# Minibinder design against bacterial ribonuclease VapC

Target sequence: MIVADTNLLIYLYVQGDRTADSEAVLRRDATWAVPLLWRSEFRNALIGLVRKEFVQLEKAVAIVDEAERWLAGREYSVISRHVLTLAEHSGCSAYDCEFVALAQDLGVPLVTTDQRVLKAFPDLAVSPQTFLG

Starting binder sequence: QEDFSVSLRLLMVEGAMLFAEAGASEEELDEIEDKADELYSEDDLEAFYEFLLERAKNSEYPPDELRKRISEAYERAQ

Predicted starting complex, target first:
């Protein structure tokens, strides 16, 4: 099991330069967990791609529907005190610290491309490349 | 960016997950992904669906349940 950041999910469903990295992570571990915040971040990323004309709206809706179906059994809430403590200590956003808090609570790695999170939490957060070894 | 088949991409992602749940190896999953890459330029969703069904039929996994879930995924991707 891993905690996946929202960008890793975007890379998986929207074909581009990072898609191969997300596919390789999925091949290594197909059990992805996410904080409930992921829904808001995923929608925001997809509407950005729609506005840039990379994805049509109806296709973005289909992507959201399938991703939510896949992750429905592995969406988690996090404890606010835990998130705020991590954010204050690390200087990372509270949004990023929801993913970190979940990974700590589950005892699993956070797979992310976010360099700020990788630097702040080197014992927990791993890049796709580091995860794949 | 070039258009890619969202339907083919959705079927590939769900197909990979279904085979992973059934215990497929990284090599088997890589072959599924490679087949999707081969078919993207032609947007051949039906050929990819048939490929997944044939893999399920000839696998060690419970073939009837896996084929049912693949067929349901294909219906959604259309």

All structures and binding effects here were computed, and would need experiments to confirm them.

## Around the target's E66 and R69

Round 1 made the binder replacement E14->Y, and engagement with the target likely faded sharply relative to the starting design. On helix 1, E14 had sat near the like charge of target E66. Tyrosine removed that repulsion but only grazed target E66 and R69, while binder F4 lost contact with target Q15. These small shifts did not explain so large a drop.

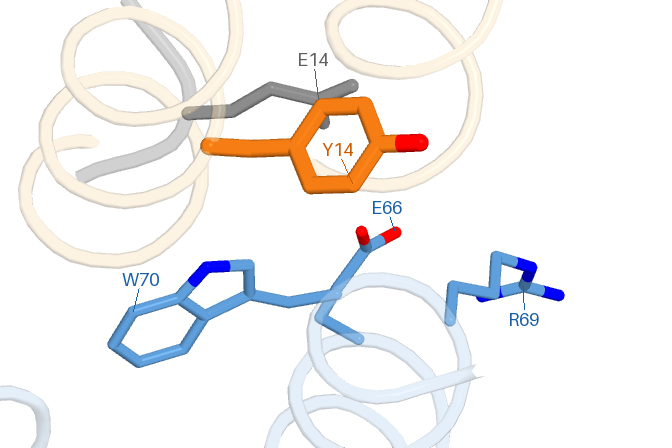
E14->Y is shown with the old side chain in gray, the new one in orange, and target E66, R69 and W70 in blue. Each close-up shows one of several predicted models, with close polar atoms joined by dashes; some don't hold up in repeat predictions, and the text doesn't count them.

Round 2 tried R76->E on binder helix 4, predicted to be affinity-reducing. R76 had formed a salt bridge with target E66 while lying against the like-charged target R69. Glutamate bridged to R69 instead. That exchange may have been unfavorable because it added an acid near both binder E14 and target E66.

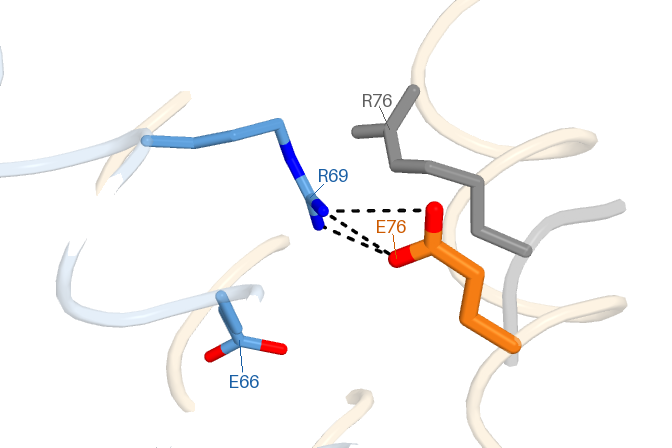
R76->E is shown beside target E66 and R69.

## Helix 2 and the target's arginine pair

Round 3 combined E26->Q and E33->D in the binder, and with both in place, predicted binding was far weaker than for the current lead, still the starting design. E26 had formed a salt bridge with target R28, and E33 with target R27. The variant could not be placed reliably on the target. Glutamine lacks the charge and aspartate has less reach, so both bridges may have suffered.

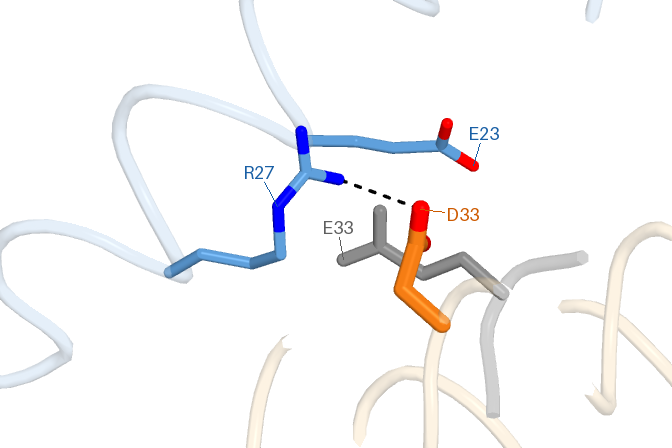
E33->D is shown with target E23 and R27.

## The middle of helix 1

In round 4, the binder's L10->W variant had an estimated affinity far below that of the current lead. L10 had nestled among target Y13, A62, I63 and E66. No dependable bound arrangement emerged with tryptophan, whose double ring was probably too large for this mostly nonpolar pocket.

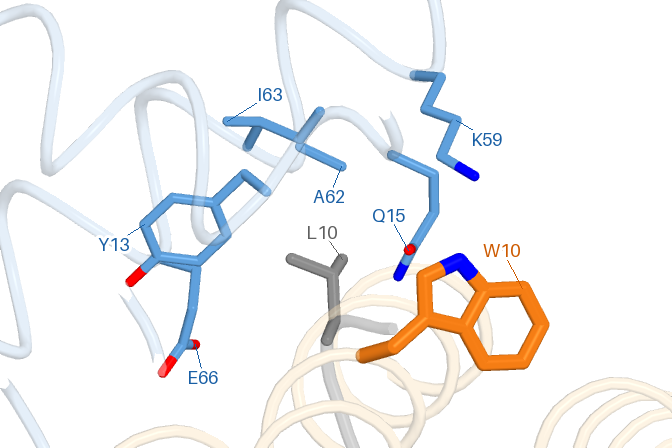
L10->W is shown among target Y13, Q15, K59, A62, I63 and E66.

Round 5 paired binder L10->R with M17->W, and engagement likely fell steeply. L10 had filled its pocket and M17 had rested on target W70, but the variant's position was uncertain. Burying a charge could be costly, as could crowding W70, and the two effects were not separated.

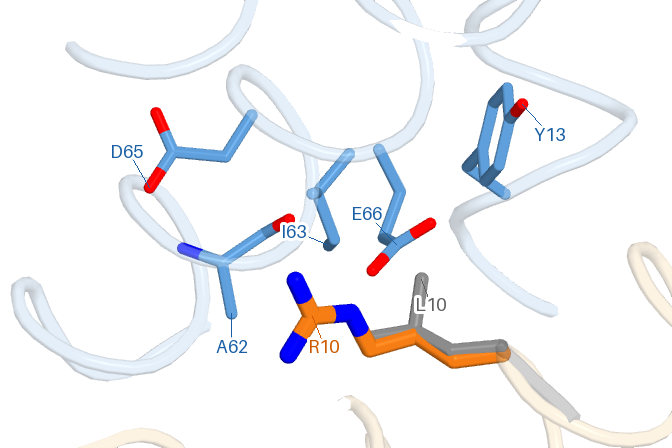
L10->R, overlaid on the earlier design's pose, is shown with target Y13, A62, I63, D65 and E66.

Round 6 introduced binder R9->K and R76->A, together predicted to be strongly affinity-reducing. R9 had hydrogen-bonded to the backbone of target L12 and formed a salt bridge with target E23, while R76 had bridged to target E66. The new complex was too uncertain to interpret. Lysine keeps the charge but may not serve two partners as arginine's forked tip can, and alanine cannot form a salt bridge.

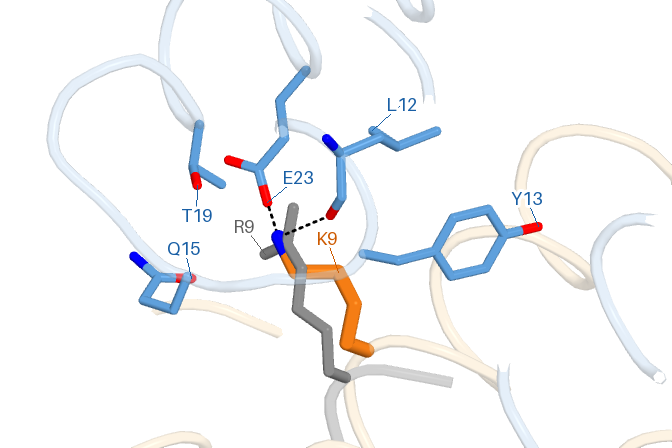
R9->K is shown with target L12, Y13, Q15, T19 and E23.

## Between the target's E23 and R27

With E33->F in place on binder helix 2 in round 7, predicted binding was stronger than for the current lead. E33 had bridged to target R27, but at the price of lying near the negative target E23. Phenylalanine lay against target E23, L26 and R27, plausibly relieving the repulsion while covering the nonpolar parts of those side chains.

Elsewhere, binder S7 gained a hydrogen bond to target K59, binder R9 reached target Q15, and binder E14 bridged to target R69, while binder R76 lost its bridge to target E66. This variant became the current lead.

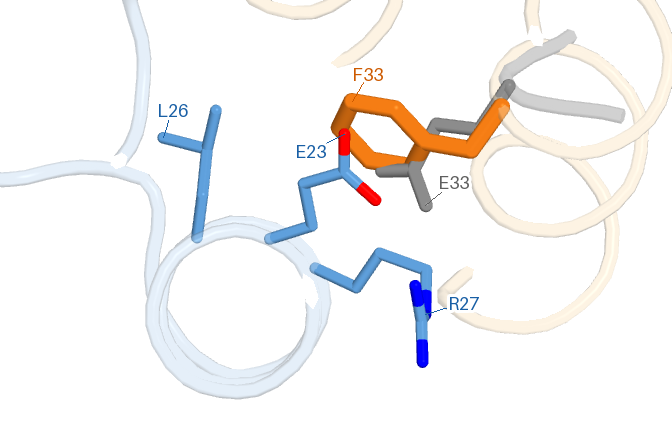
E33->F is shown with target E23, L26 and R27.

## Along helix 1 and across to helix 4

In round 8, the binder variant with E14->H and R76->V had a lower estimated affinity than the current lead. Both original residues had contacted target R69, E14 through a salt bridge. Both new ones touched target E66 instead, histidine adding a hydrogen bond. Losing the R69 contacts may have outweighed those gains.

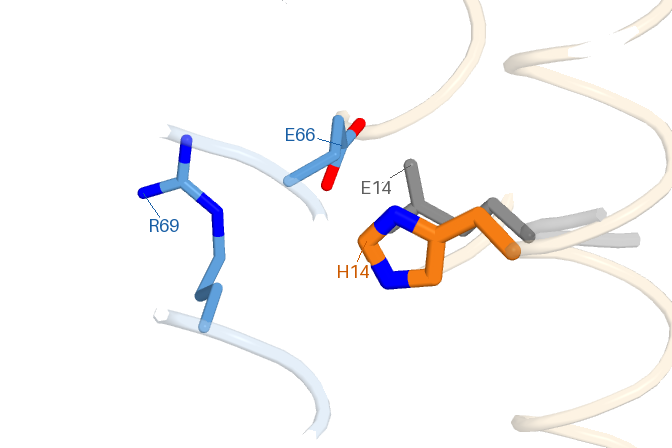
E14->H is shown beside target E66 and R69.

Round 9 made the binder replacement A16->V, and engagement likely held steady. Valine rested against target L26, which alanine had only brushed. Binder R76 regained its bridge to target E66 as binder E14 lost its own to target R69. The added nonpolar contact brought no clear benefit, and the replacement was not kept.

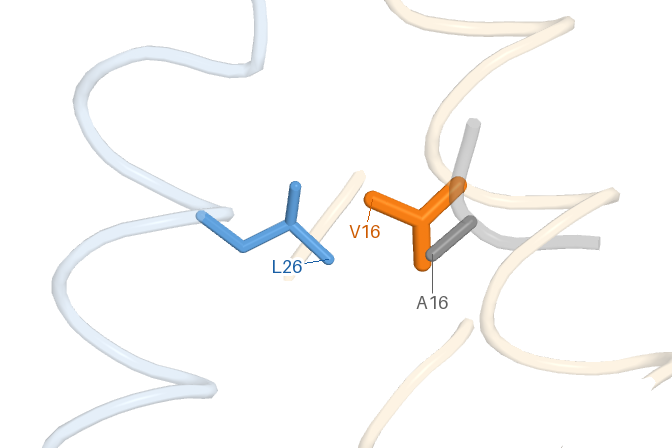
A16->V is shown next to target L26.

Round 10 combined binder F4->Y and R9->P, a pair predicted to be affinity-reducing. F4 had no consistent contact in the current lead, whereas tyrosine touched target V14 and F54, with a backbone hydrogen bond to the latter. Proline lay against target Y13 and Q15 but gave up arginine's hydrogen bonds to target L12 and Q15 and its bridge to target E23. Those losses, perhaps with proline's strain on the helix, probably outweighed the new contacts.

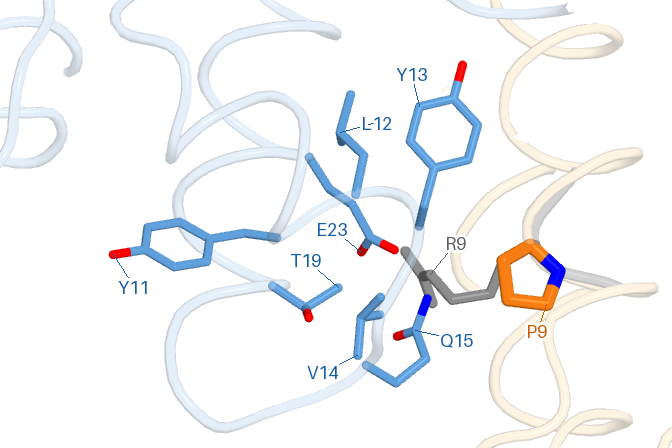
R9->P is shown with target residues including L12, Y13, Q15 and E23.

With binder L10->F in place in round 11, modelled binding was far weaker than for the current lead. Phenylalanine touched the same target residues as leucine, Y13, A62, I63 and E66, so its contacts alone did not explain the result. A rigid, flat ring may have fitted the pocket less well than leucine's smaller, branched tip.

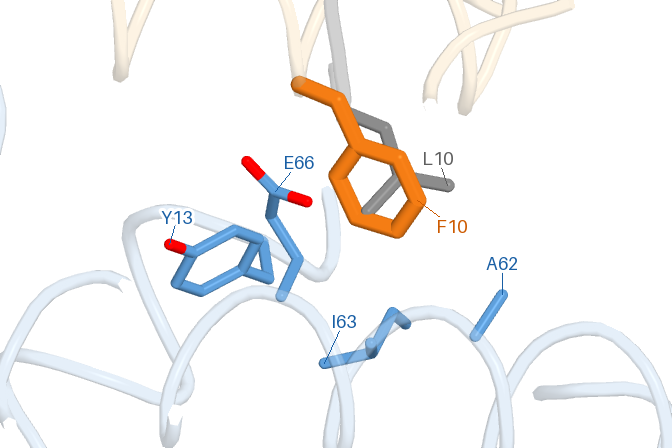
L10->F is shown among target Y13, A62, I63 and E66.

Round 12 brought binder R9->G together with L10->I, and engagement likely dropped greatly. No trustworthy placement was found. Glycine removed the side chain that had linked target L12, Q15 and E23, and it tends to loosen helices. Isoleucine branches nearer the backbone than leucine and may have fitted the pocket differently, but its own effect remained unknown.

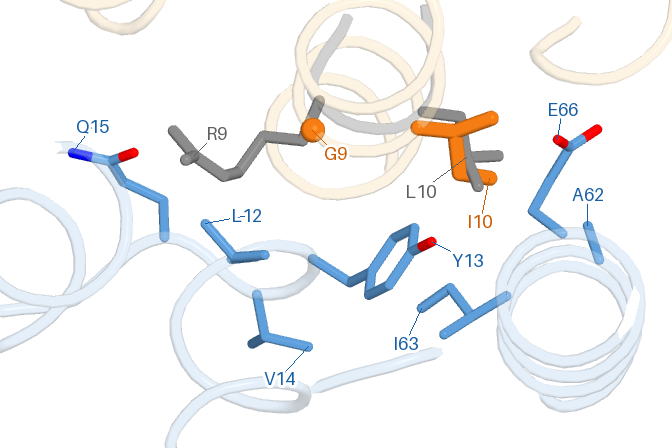
R9->G and L10->I are shown with target residues including L12, Y13, Q15, A62 and I63.

Round 13 tried binder F4->R and A16->S, jointly predicted to be affinity-neutral. Neither residue at position 4 held a lasting contact, and serine gave up only alanine's faint touch on target L26. Both positions appeared peripheral, and the current lead was retained.

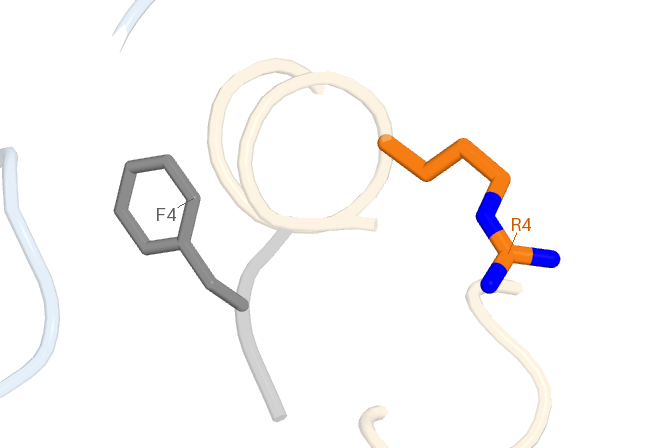
F4->R is shown with the old binder overlaid on the new pose and no target residue near enough to draw.

## Beside the target's R27 and R28

With E26->D in place on binder helix 2 in round 14, computed binding was far weaker than for the current lead. Glutamate had lain against target R27 and R28 and formed a salt bridge with R28. Aspartate, one carbon shorter, only skimmed R27, suggesting that the charge needed enough reach to be useful.

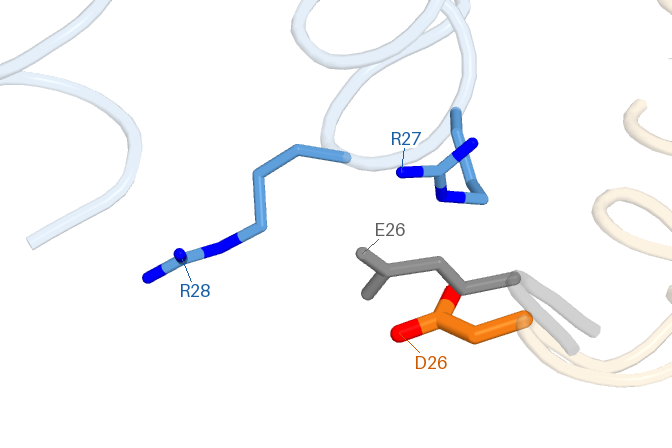
E26->D is shown with target R27 and R28.

In round 15, the binder's E26->I variant had an estimated affinity far below that of the current lead. Its position on the target was unresolved. Isoleucine cannot pair with the charge of target R28, so this result also pointed to the importance of that salt bridge.

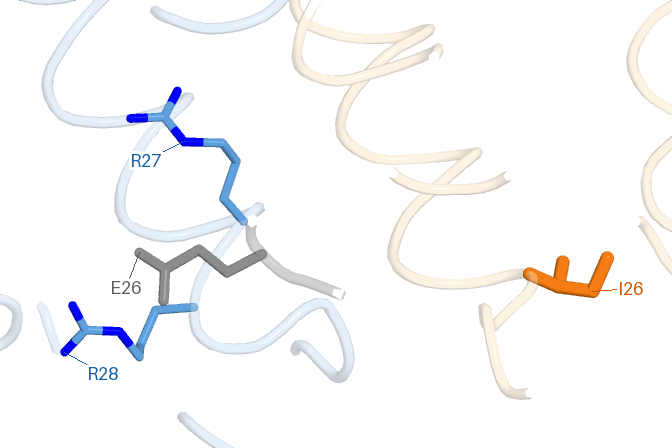
E26->I, overlaid on the earlier design's pose, is shown with target R27 and R28.

## Helix 1 from the target's W70 to K59

Round 16 combined binder E14->Y and M17->I, and engagement likely intensified. M17 had touched target W70, whereas isoleucine reached both W70 and target L26. Tyrosine gave up the bridge to target R69 but removed the repulsion with target E66, which it only grazed. Binder R76 regained its bridge to E66.

Fuller nonpolar packing and less charge conflict may both have helped. However, E14->Y alone had fared far worse in the starting design and M17->I was never tried alone, so neither could take the credit. The pair was carried into the current lead.

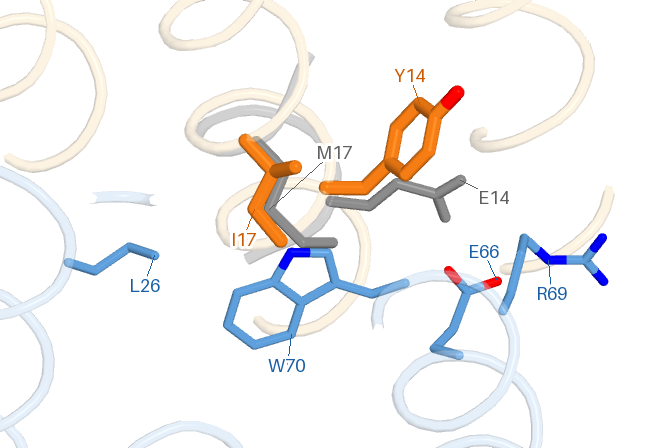
M17->I and E14->Y are shown with target L26, E66, R69 and W70.

Round 17 introduced binder S7->Y and V13->I, together predicted to be affinity-neutral. Tyrosine traded serine's hydrogen bond to target K59 for packing against it, and isoleucine kept valine's contacts with target L12 and Y13. Binder E2 gained a bridge to K59, while binder I17 lost touch with target L26. Gains and losses seemed to balance, and the pair was not kept.

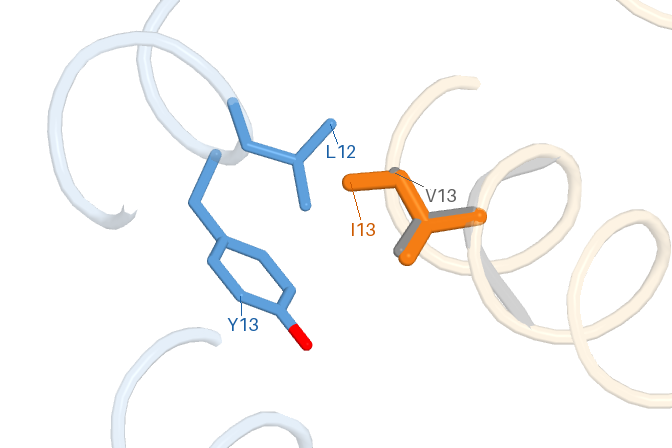
V13->I is shown against target L12 and Y13.

## The interface as a whole

The best design came from round 16 and carried E14->Y, M17->I and E33->F. Its predicted binding was far better than that of the start, and its interface was modelled with confidence.

Final binder sequence: QEDFSVSLRLLMVYGAILFAEAGASEEELDEIFDKADELYSEDDLEAFYEFLLERAKNSEYPPDELRKRISEAYERAQ

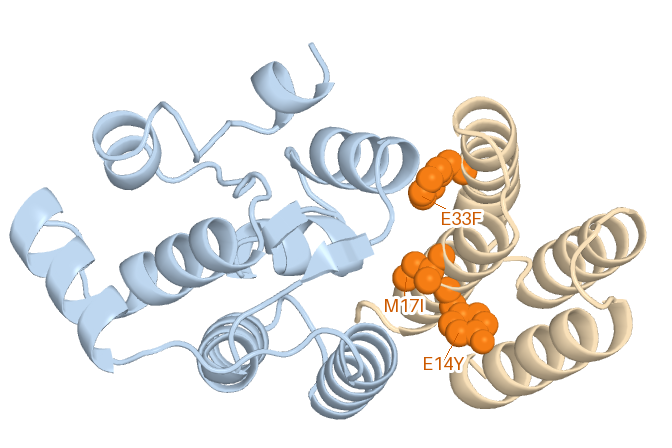
The final complex is shown with the target in pale blue, the binder in pale orange, and the side chains changed from the start as orange spheres.

On helix 1, the predictions favored leucine at binder position 10, in the pocket of target Y13, A62, I63 and E66. They also appeared to favor arginine at 9, linking target L12, Q15 and E23, although it was only ever replaced alongside another residue. Aliphatic binder residues V6, V13 and I17 supplied the surrounding packing, with I17 favored in combination with binder Y14.

On helix 2, they favored a full-length glutamate at 26 to reach target R28, and phenylalanine over an acid at 33, beside target E23. Binder L29 and D30 also contacted target R27 but went untested. On helix 4, arginine was preferred to glutamate at 76, near target E66.

Binder positions 4, 7, 13 and 16 tolerated some change. The predictions argued against aromatic bulk at 10, a shortened or uncharged side chain at 26, and combinations that gave up the arginine at 9 or 76.